# Shaping a nanobody against a DUF433 protein

The target is a DUF433 domain-containing protein from Chloroflexota, and the sequence used may be just one domain of it. The site is a mostly helical surface with adjoining loops, where hydrophobic side chains lie among charged ones.

Target sequence: MLKQFKPSDLVVEVVNGEPYKYYPLGEHVVMAPGVCGGRPTFKYTRLEVEIVLVDLKAGYSIDDVIVDFQRSNLTKEAVQEAIDLAQEAFLTSSKSALPAAV

Starting nanobody: EVQLVESGGGVVQPGGSLRLSCAASGSDLSVIVMAWYRQAPGKQRELVALILGSGKTISADSVKGRFTISRVNAKDTVYLQMNSLRPEDTALYYCYMLMTKDGPEYAYWGQGTLVTVSS

Predicted structure:
């Protein structure tokens, strides 16, 4: 089942003198209200996870993706976490797709 | 302050073509990503196509072979050439740019331009 955040799960940090508020999906991937509409982004960036996943889906390697987004300081660990989260979300939600046992 | 100005939307018959354009005004920022998204009524926003600062392009499978994203070299202008339009392409189309200068990132969205494909 996908994680459901409570308001108390919100993390607040100070980054460059400004508050940075987010719900952590992992160490590298967050959902930050006020950043890209709260959609999943890599922590401390405005780079949406969707864009990185689209790059991978097009058949590019993790190393290729890191080069594409080096200006966002994208790391291999962050990309791997995004992949793991997508896998977890798919496997979790697919279990609920089965009809109830008769 | 950067603003994205979209144009080219309209009403067209199935099988028709449209060309969307989007320009960033007053920018000294470098482009990381330029993209087109769309949102049909009652549906989630979806990525249609993107182009990276390197010139690499990627399109969603649903539009592959029909839509082509492109940019003007050394300018913050992006186009979406839409051919063989279908009724399911009807949506509000948004321009998106991710840009940077010396570390800080800036994400900009256009207001959207409506594309309606109907007979």
């Amino acid at each position: 089942m996908l994680k459901q955040f409570k308001p108390s799960d919100l993390v607040v940090e100070v980054v460059n003198g400004e508050p940075y508020k987010y719900y952590p999906l992992g160490e590298h991937v967050v959902m930050a209200p006020g950043v890209c509409g709260g959609r999943p982004t890599f922590k401390y960036t405005r780079l949406e996870v969707e864009i990185v996943l689209v790059d991978l889906k097009a058949g590019y390697s993790i190393d290729d993706v890191i080069v594409d987004f080096q200006r966002s300081n994208l790391t291999k660990e962050a990309v791997q976490e995004a992949i793991d989260l997508a896998q977890e979300a798919f496997l979790t939600s697919s279990k609920s797709a089965l009809p109830a046992a008769v | 302050e950067v603003q994205l100005v979209e144009s080219g939307g309209g009403v067209v018959q199935p099988g028709g073509s449209l060309r969307l354009s989007c320009a960033a005004s007053g920018s000294d920022l470098s482009v990381i990503v330029m993209a087109w998204y769309r949102q049909a009524p009652g549906k989630q926003r979806e990525l249609v196509a993107l182009i990276l600062g390197s010139g690499k392009t990627i399109s969603a499978d649903s539009v592959k072979g029909r839509f082509t994203i492109s940019r003007v070299n050394a300018k913050d202008t992006v186009y979406l050439q839409m051919n063989s339009l279908r009724p399911e392409d009807t949506a509000l189309y948004y321009c998106y740019m991710l840009m940077t200068k010396d570390g800080p990132e800036y994400a900009y969205w256009g207001q959207g331009t409506l594309v309606t494909v109907s007979s």

All structures and outcomes here are computed predictions, and none comes from an experiment. Residues are numbered sequentially along each chain, not by an antibody scheme. Each variant makes one substitution in the binder and is compared with the working design, the best one so far.

## 1. Position 105 in CDR3

The first variant changes E to D at position 105. The glutamate lies against target T45 and R46, and hydrogen-bonds to target S72 and the R46 backbone.

The substitution is expected to help greatly, and this variant becomes the working design. D105 gives up the S72 bond but keeps the other contacts, while binder T100 now meets target R71. A side chain one carbon shorter may hold the same charge against the target loop with less flexibility.

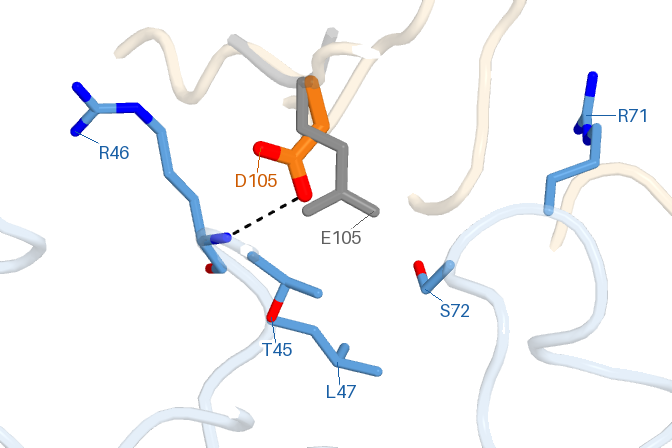
E to D at position 105 near target T45, R46, R71 and S72, with the old side chain gray, the new one orange and target residues blue. Here and below, any dashes link polar atoms that lie close in one sampled model; a bond that most other predictions lack is treated as absent in the text.

## 2. Position 107 in CDR3

Binder A107 rests against target R46, and this variant changes A to D.

This is expected to hurt, so alanine stays. D107 forms a salt bridge with R46, but the one between binder framework D61 and target K57 disappears. The new charge pair may not repay that loss and the cost of stripping water from a carboxylate.

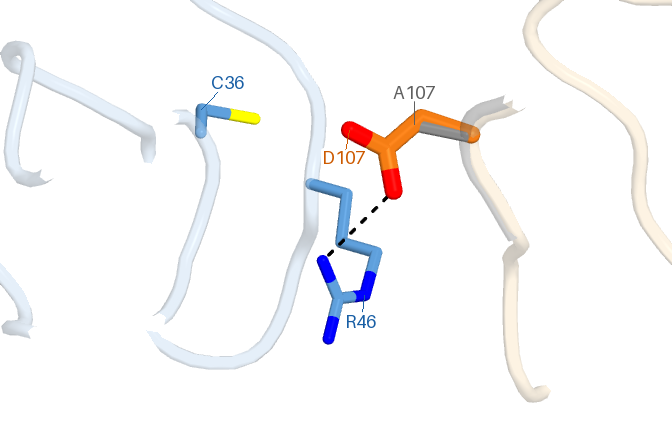
A to D at position 107, with target C36 and R46.

## 3. Position 104 in CDR3

Next comes P to I at position 104, where the proline makes no lasting contact with the target.

The change is expected to hurt, and proline is kept. Isoleucine finds no steady partner either, so contacts do not explain the result. Proline's ring may restrain the loop beside binder D105.

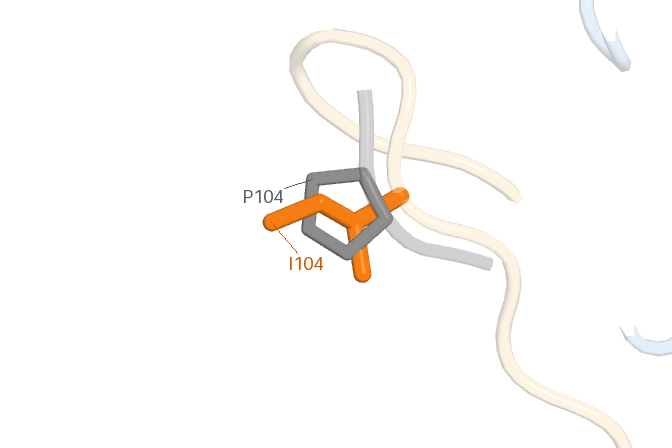
P to I at position 104, with no target residue near enough to draw.

## 4. Position 100 in CDR3

This variant substitutes T to L at position 100, where the threonine leans on target R71.

Leucine is expected to hurt and is not adopted. It still touches R71, leaving no clear explanation in the contacts. A small polar residue may simply suit this charged neighbour better.

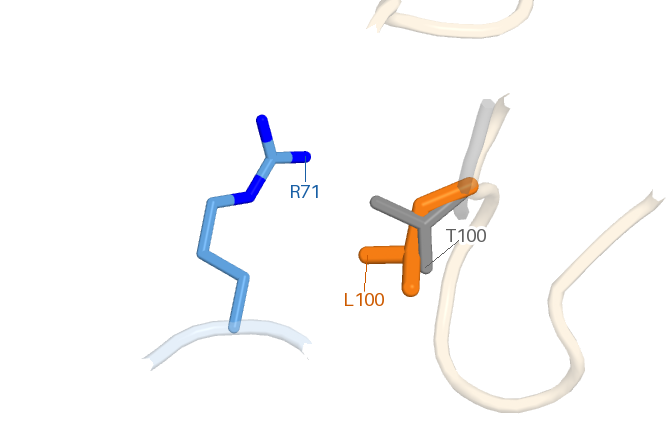
T to L at position 100, beside target R71.

## 5. Position 98 in CDR3

Binder L98 nestles against target R46 and L47. The substitution is L to M.

It is expected to hurt badly, and leucine remains. The variant cannot be placed reliably on the target, so its contacts are unknown. Methionine is similarly hydrophobic but unbranched and more flexible, which suggests that shape matters here.

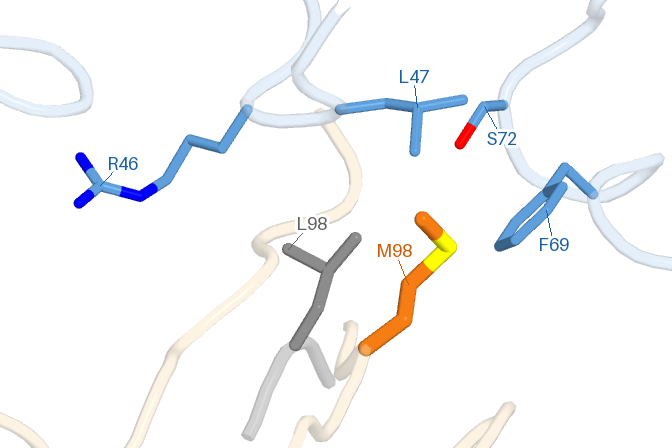
L to M at position 98, among target R46, L47, F69 and S72.

## 6. Position 56 in CDR2

Here the substitution is K to N at position 56. The lysine forms salt bridges with target D55 and D68 and lies along target Y60.

The change is expected to hurt severely and is dropped. No dependable binding arrangement emerges. Asparagine is short and neutral, and probably cannot replace a long, positive side chain between acidic residues.

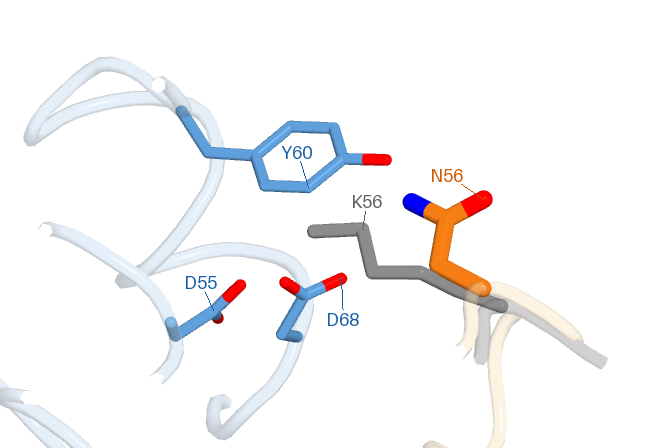
K to N at position 56, overlaid on the working design's pose, with target D55, Y60 and D68.

## 7. Position 98 in CDR3

This variant changes L to A at position 98, replacing the side chain that touches target R46 and L47.

Alanine is expected to hurt a great deal, so the working design stands. The model gives no trustworthy complex. A lone methyl group would likely leave a gap where leucine sits.

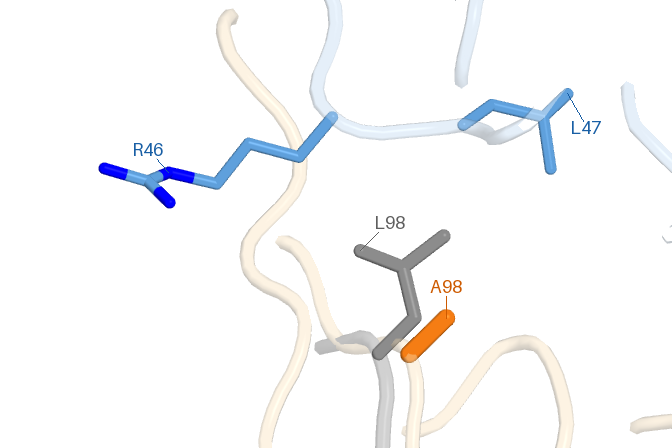
L to A at position 98, with target R46 and L47.

## 8. Position 33 in CDR1

In the working design, binder V33 only grazes target I51. The substitution is V to Y.

Tyrosine is expected to help, and the new working design carries it along with D105. Y33 contacts target L47 and I51. Elsewhere, binder S30 gains contact with target R71 and binder L50 with target I51, while binder A107 leaves target R46. The ring probably covers hydrophobic surface that valine is too small to reach.

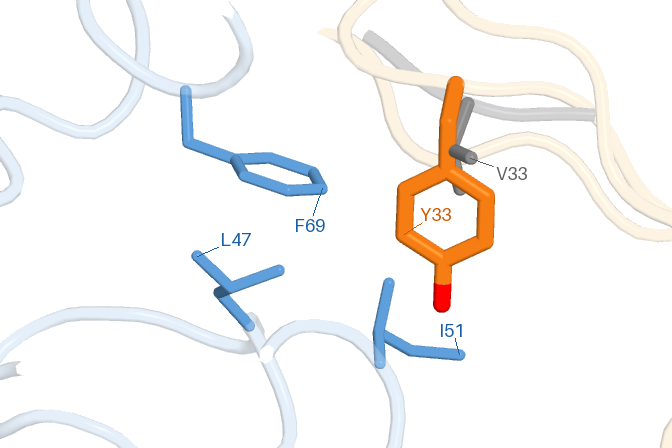
V to Y at position 33, facing target L47, I51 and F69.

## 9. Position 30 in CDR1

The next variant changes S to L at position 30, where serine sits against target R71.

This is expected to make little difference, and serine stays. L30 touches the same arginine, so extra hydrophobic bulk seems to add nothing here.

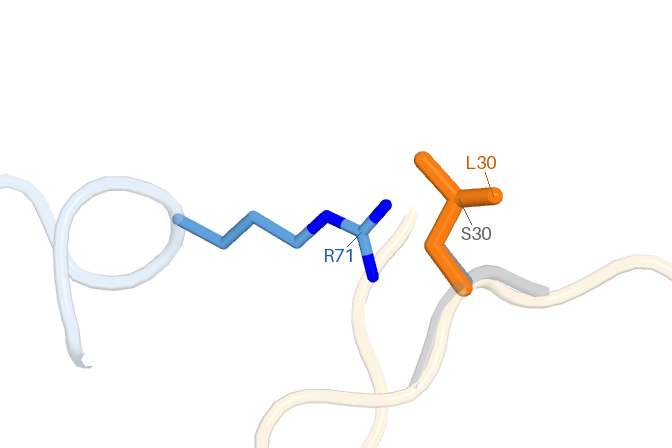
S to L at position 30, next to target R71.

## 10. Position 98 in CDR3

Binder L98, in contact with target R46 and L47, now undergoes the substitution L to G.

Glycine is expected to hurt heavily and is set aside. The binder's placement becomes uncertain. Glycine removes the side chain and loosens the backbone, but the methionine and alanine results together point to a need for leucine's particular size and shape.

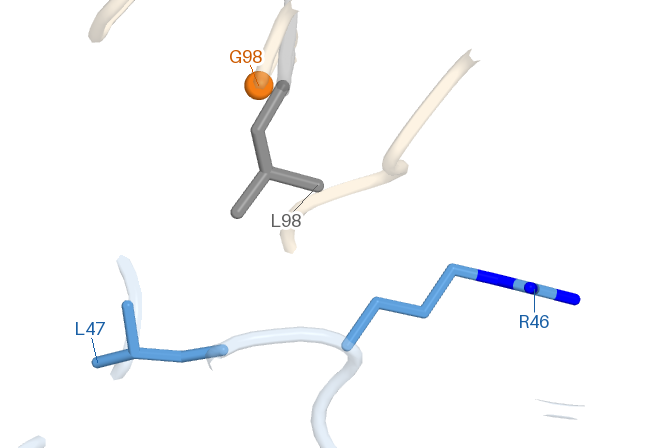
L to G at position 98, with target R46 and L47.

## 11. Position 31 in CDR1

Binder V31 hydrogen-bonds to target R71 through its own backbone. This variant changes V to W.

The substitution is expected to hurt, and valine is retained. W31 only brushes R71. Binder I32 gains contact with that arginine, but binder S30 loses it, binder Y33 leaves target L47, and the backbone of binder D105 loses a hydrogen bond to target R46. The bulky ring may shift how the loops sit.

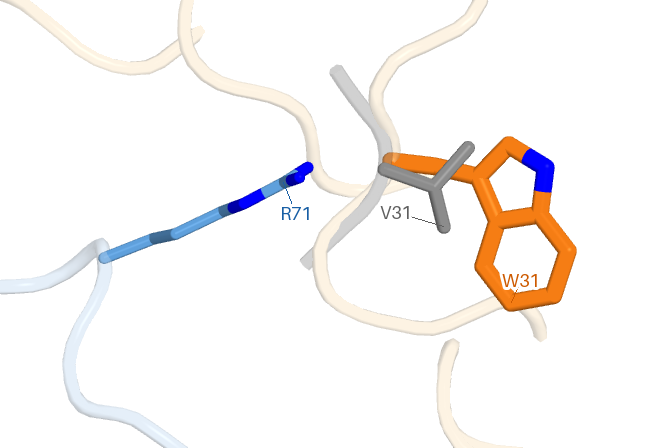
V to W at position 31, near target R71.

## 12. Position 56 in CDR2

The substitution here is K to I at position 56, where lysine pairs with target D55 and D68 and touches Y60.

Isoleucine is expected to hurt sharply, so lysine is kept. The prediction yields no reliable pose. Since polar and hydrophobic replacements both fare poorly, the missing positive charge and reach are the likely cause.

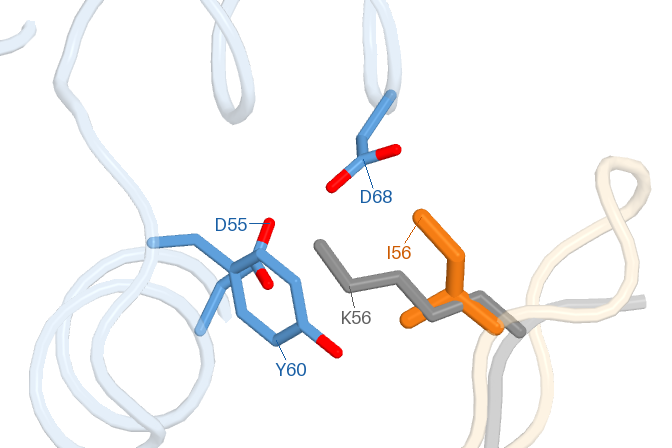
K to I at position 56, overlaid on the working design's pose, with target D55, Y60 and D68.

## 13. Position 31 in CDR1

This variant changes V to E at position 31, whose backbone bonds to target R71.

Glutamate is expected neither to help nor to hurt appreciably, and is not carried forward. The backbone bond persists, and no salt bridge appears. Placing opposite charges on neighbouring residues does not guarantee that they pair.

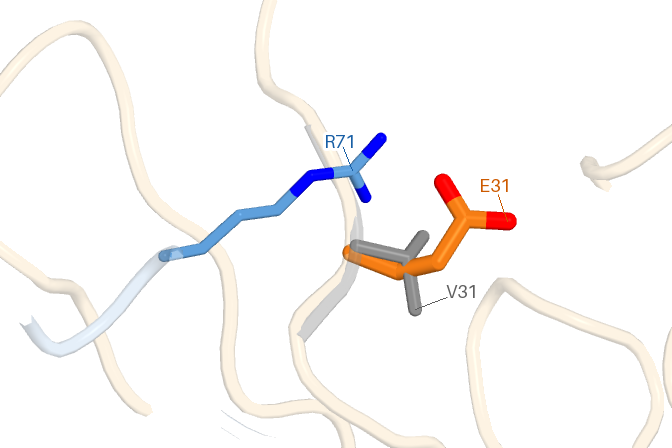
V to E at position 31, near target R71.

## 14. Position 50 in CDR2

Binder L50 presses against target I51, and the substitution is L to V.

This is expected to hurt greatly, leaving leucine in place. V50 has no stable target contact, and binder S30 loses touch with target R71. Valine is apparently too short to reach I51.

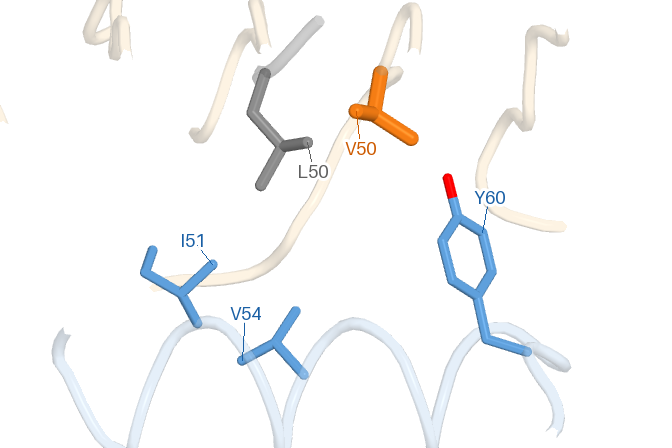
L to V at position 50, with target I51, V54 and Y60.

## 15. Position 105 in CDR3

Next is D to T at position 105. In the current working design, the aspartate lies against target T45 and R46, forms a salt bridge with R46, and hydrogen-bonds with it through both residues' backbones.

Threonine is expected to hurt severely and is discarded. The complex can no longer be modelled with confidence. A neutral hydroxyl probably cannot stand in for the carboxylate.

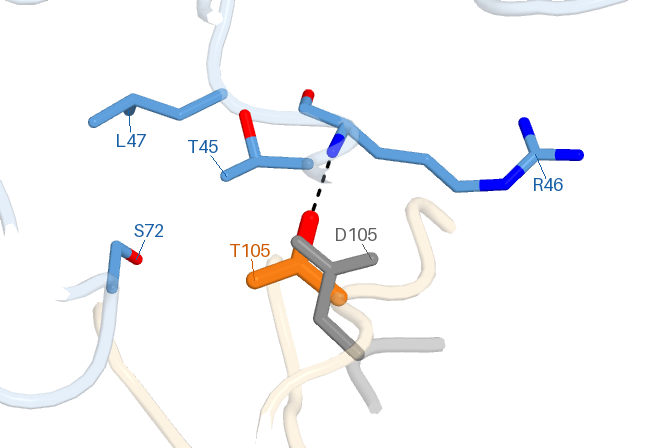
D to T at position 105, among target T45, R46, L47 and S72.

## 16. Position 105 in CDR3

This variant changes D to K at position 105, replacing the acidic partner of target R46 and neighbour of T45.

The substitution is expected to hurt badly, and aspartate stays. No convincing pose results. Lysine is longer and would likely repel R46, and the variants here together suggest a preference for a short, acidic side chain.

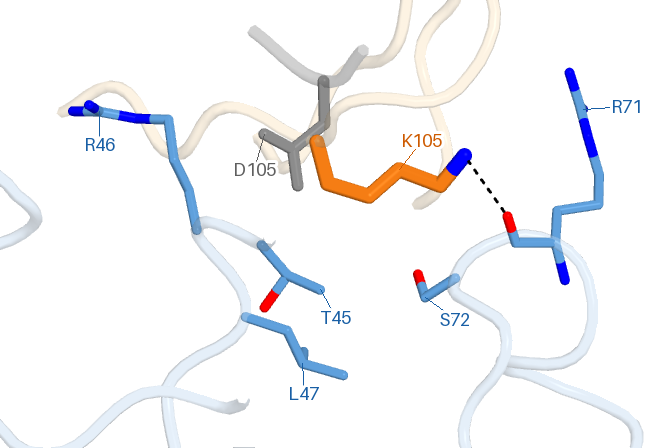
D to K at position 105, with target T45, R46, L47, R71 and S72.

## 17. Position 31 in CDR1

Binder V31, with its backbone bond to target R71, receives the substitution V to I.

The expected effect is negligible, so valine remains. I31 preserves the bond, although binder S30 loses contact with R71. The position seems to tolerate moderately sized side chains that leave its backbone in place.

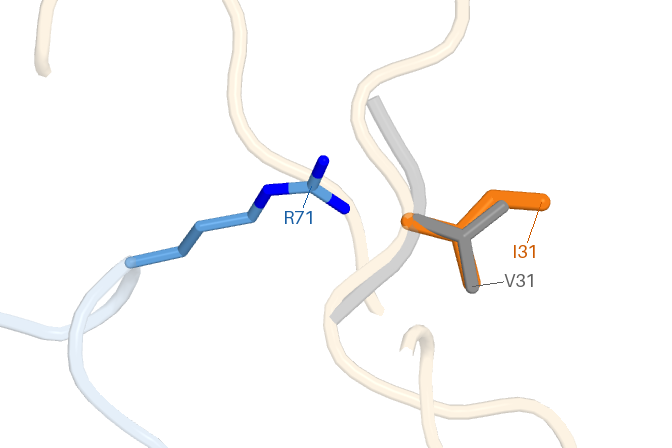
V to I at position 31, near target R71.

## 18. Position 96 in CDR3

Here the substitution is Y to W at position 96. The tyrosine, which contacts target I51 in the starting design, now only skims target R46.

Tryptophan is expected to hurt a great deal and is not kept. The binder's position on the target is left unresolved. So faint a contact hardly explains this, though the larger ring may crowd its neighbours.

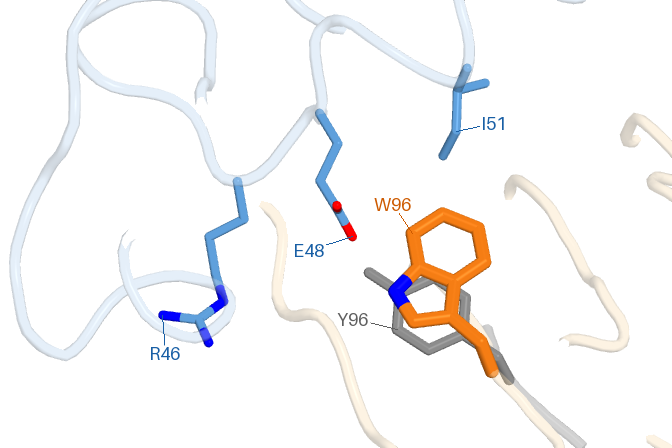
Y to W at position 96, with target R46, E48 and I51.

## 19. Position 96 in CDR3

This variant changes Y to V at position 96, where the ring lightly touches target R46.

Valine is expected to hurt heavily, and tyrosine stays. Again, no reliable arrangement is found. With both larger and smaller residues faring poorly, tyrosine may be supporting the binder's own shape.

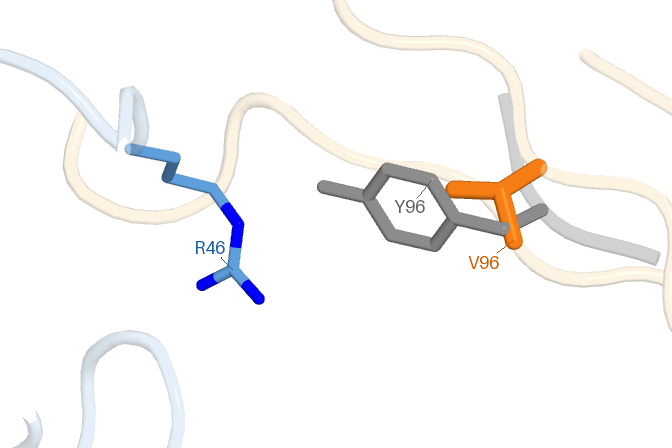
Y to V at position 96, beside target R46.

## The resulting design

The best design is variant 8, which combines E to D at position 105 with V to Y at position 33. Its interface is modelled with confidence, and it is predicted to bind far better than the starting nanobody.

Final sequence: EVQLVESGGGVVQPGGSLRLSCAASGSDLSVIYMAWYRQAPGKQRELVALILGSGKTISADSVKGRFTISRVNAKDTVYLQMNSLRPEDTALYYCYMLMTKDGPDYAYWGQGTLVTVSS

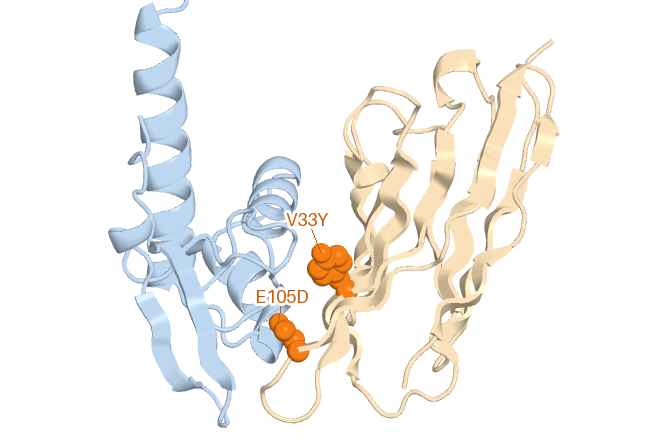
The whole final complex, with the target pale blue, the binder pale orange and the side chains that differ from the start as orange spheres.

## What this target wants from a binder

The predictions favor charged residues on either side of a closely fitted hydrophobic centre. Binder position 105 needs a short acid, aspartate, against target T45 and R46. Position 56 needs lysine's long, positive side chain for target D55 and D68.

In the centre, they favor tyrosine at binder position 33 over target L47 and I51, leucine at 50 against target I51, and leucine at 98 against target R46 and L47. Binder I32, L47, L52 and I58 extend the modelled interface, but are untested. Binder Y96, T100 and P104 are worth keeping despite modest or absent contacts.

Near target R71, binder positions 30 and 31 accept some change without predicted gain. The changes to avoid are removing the charges at binder positions 56 and 105, shrinking or reshaping the central leucines, putting tryptophan at 31 or 96, and adding an acid at 107 merely because an arginine is close.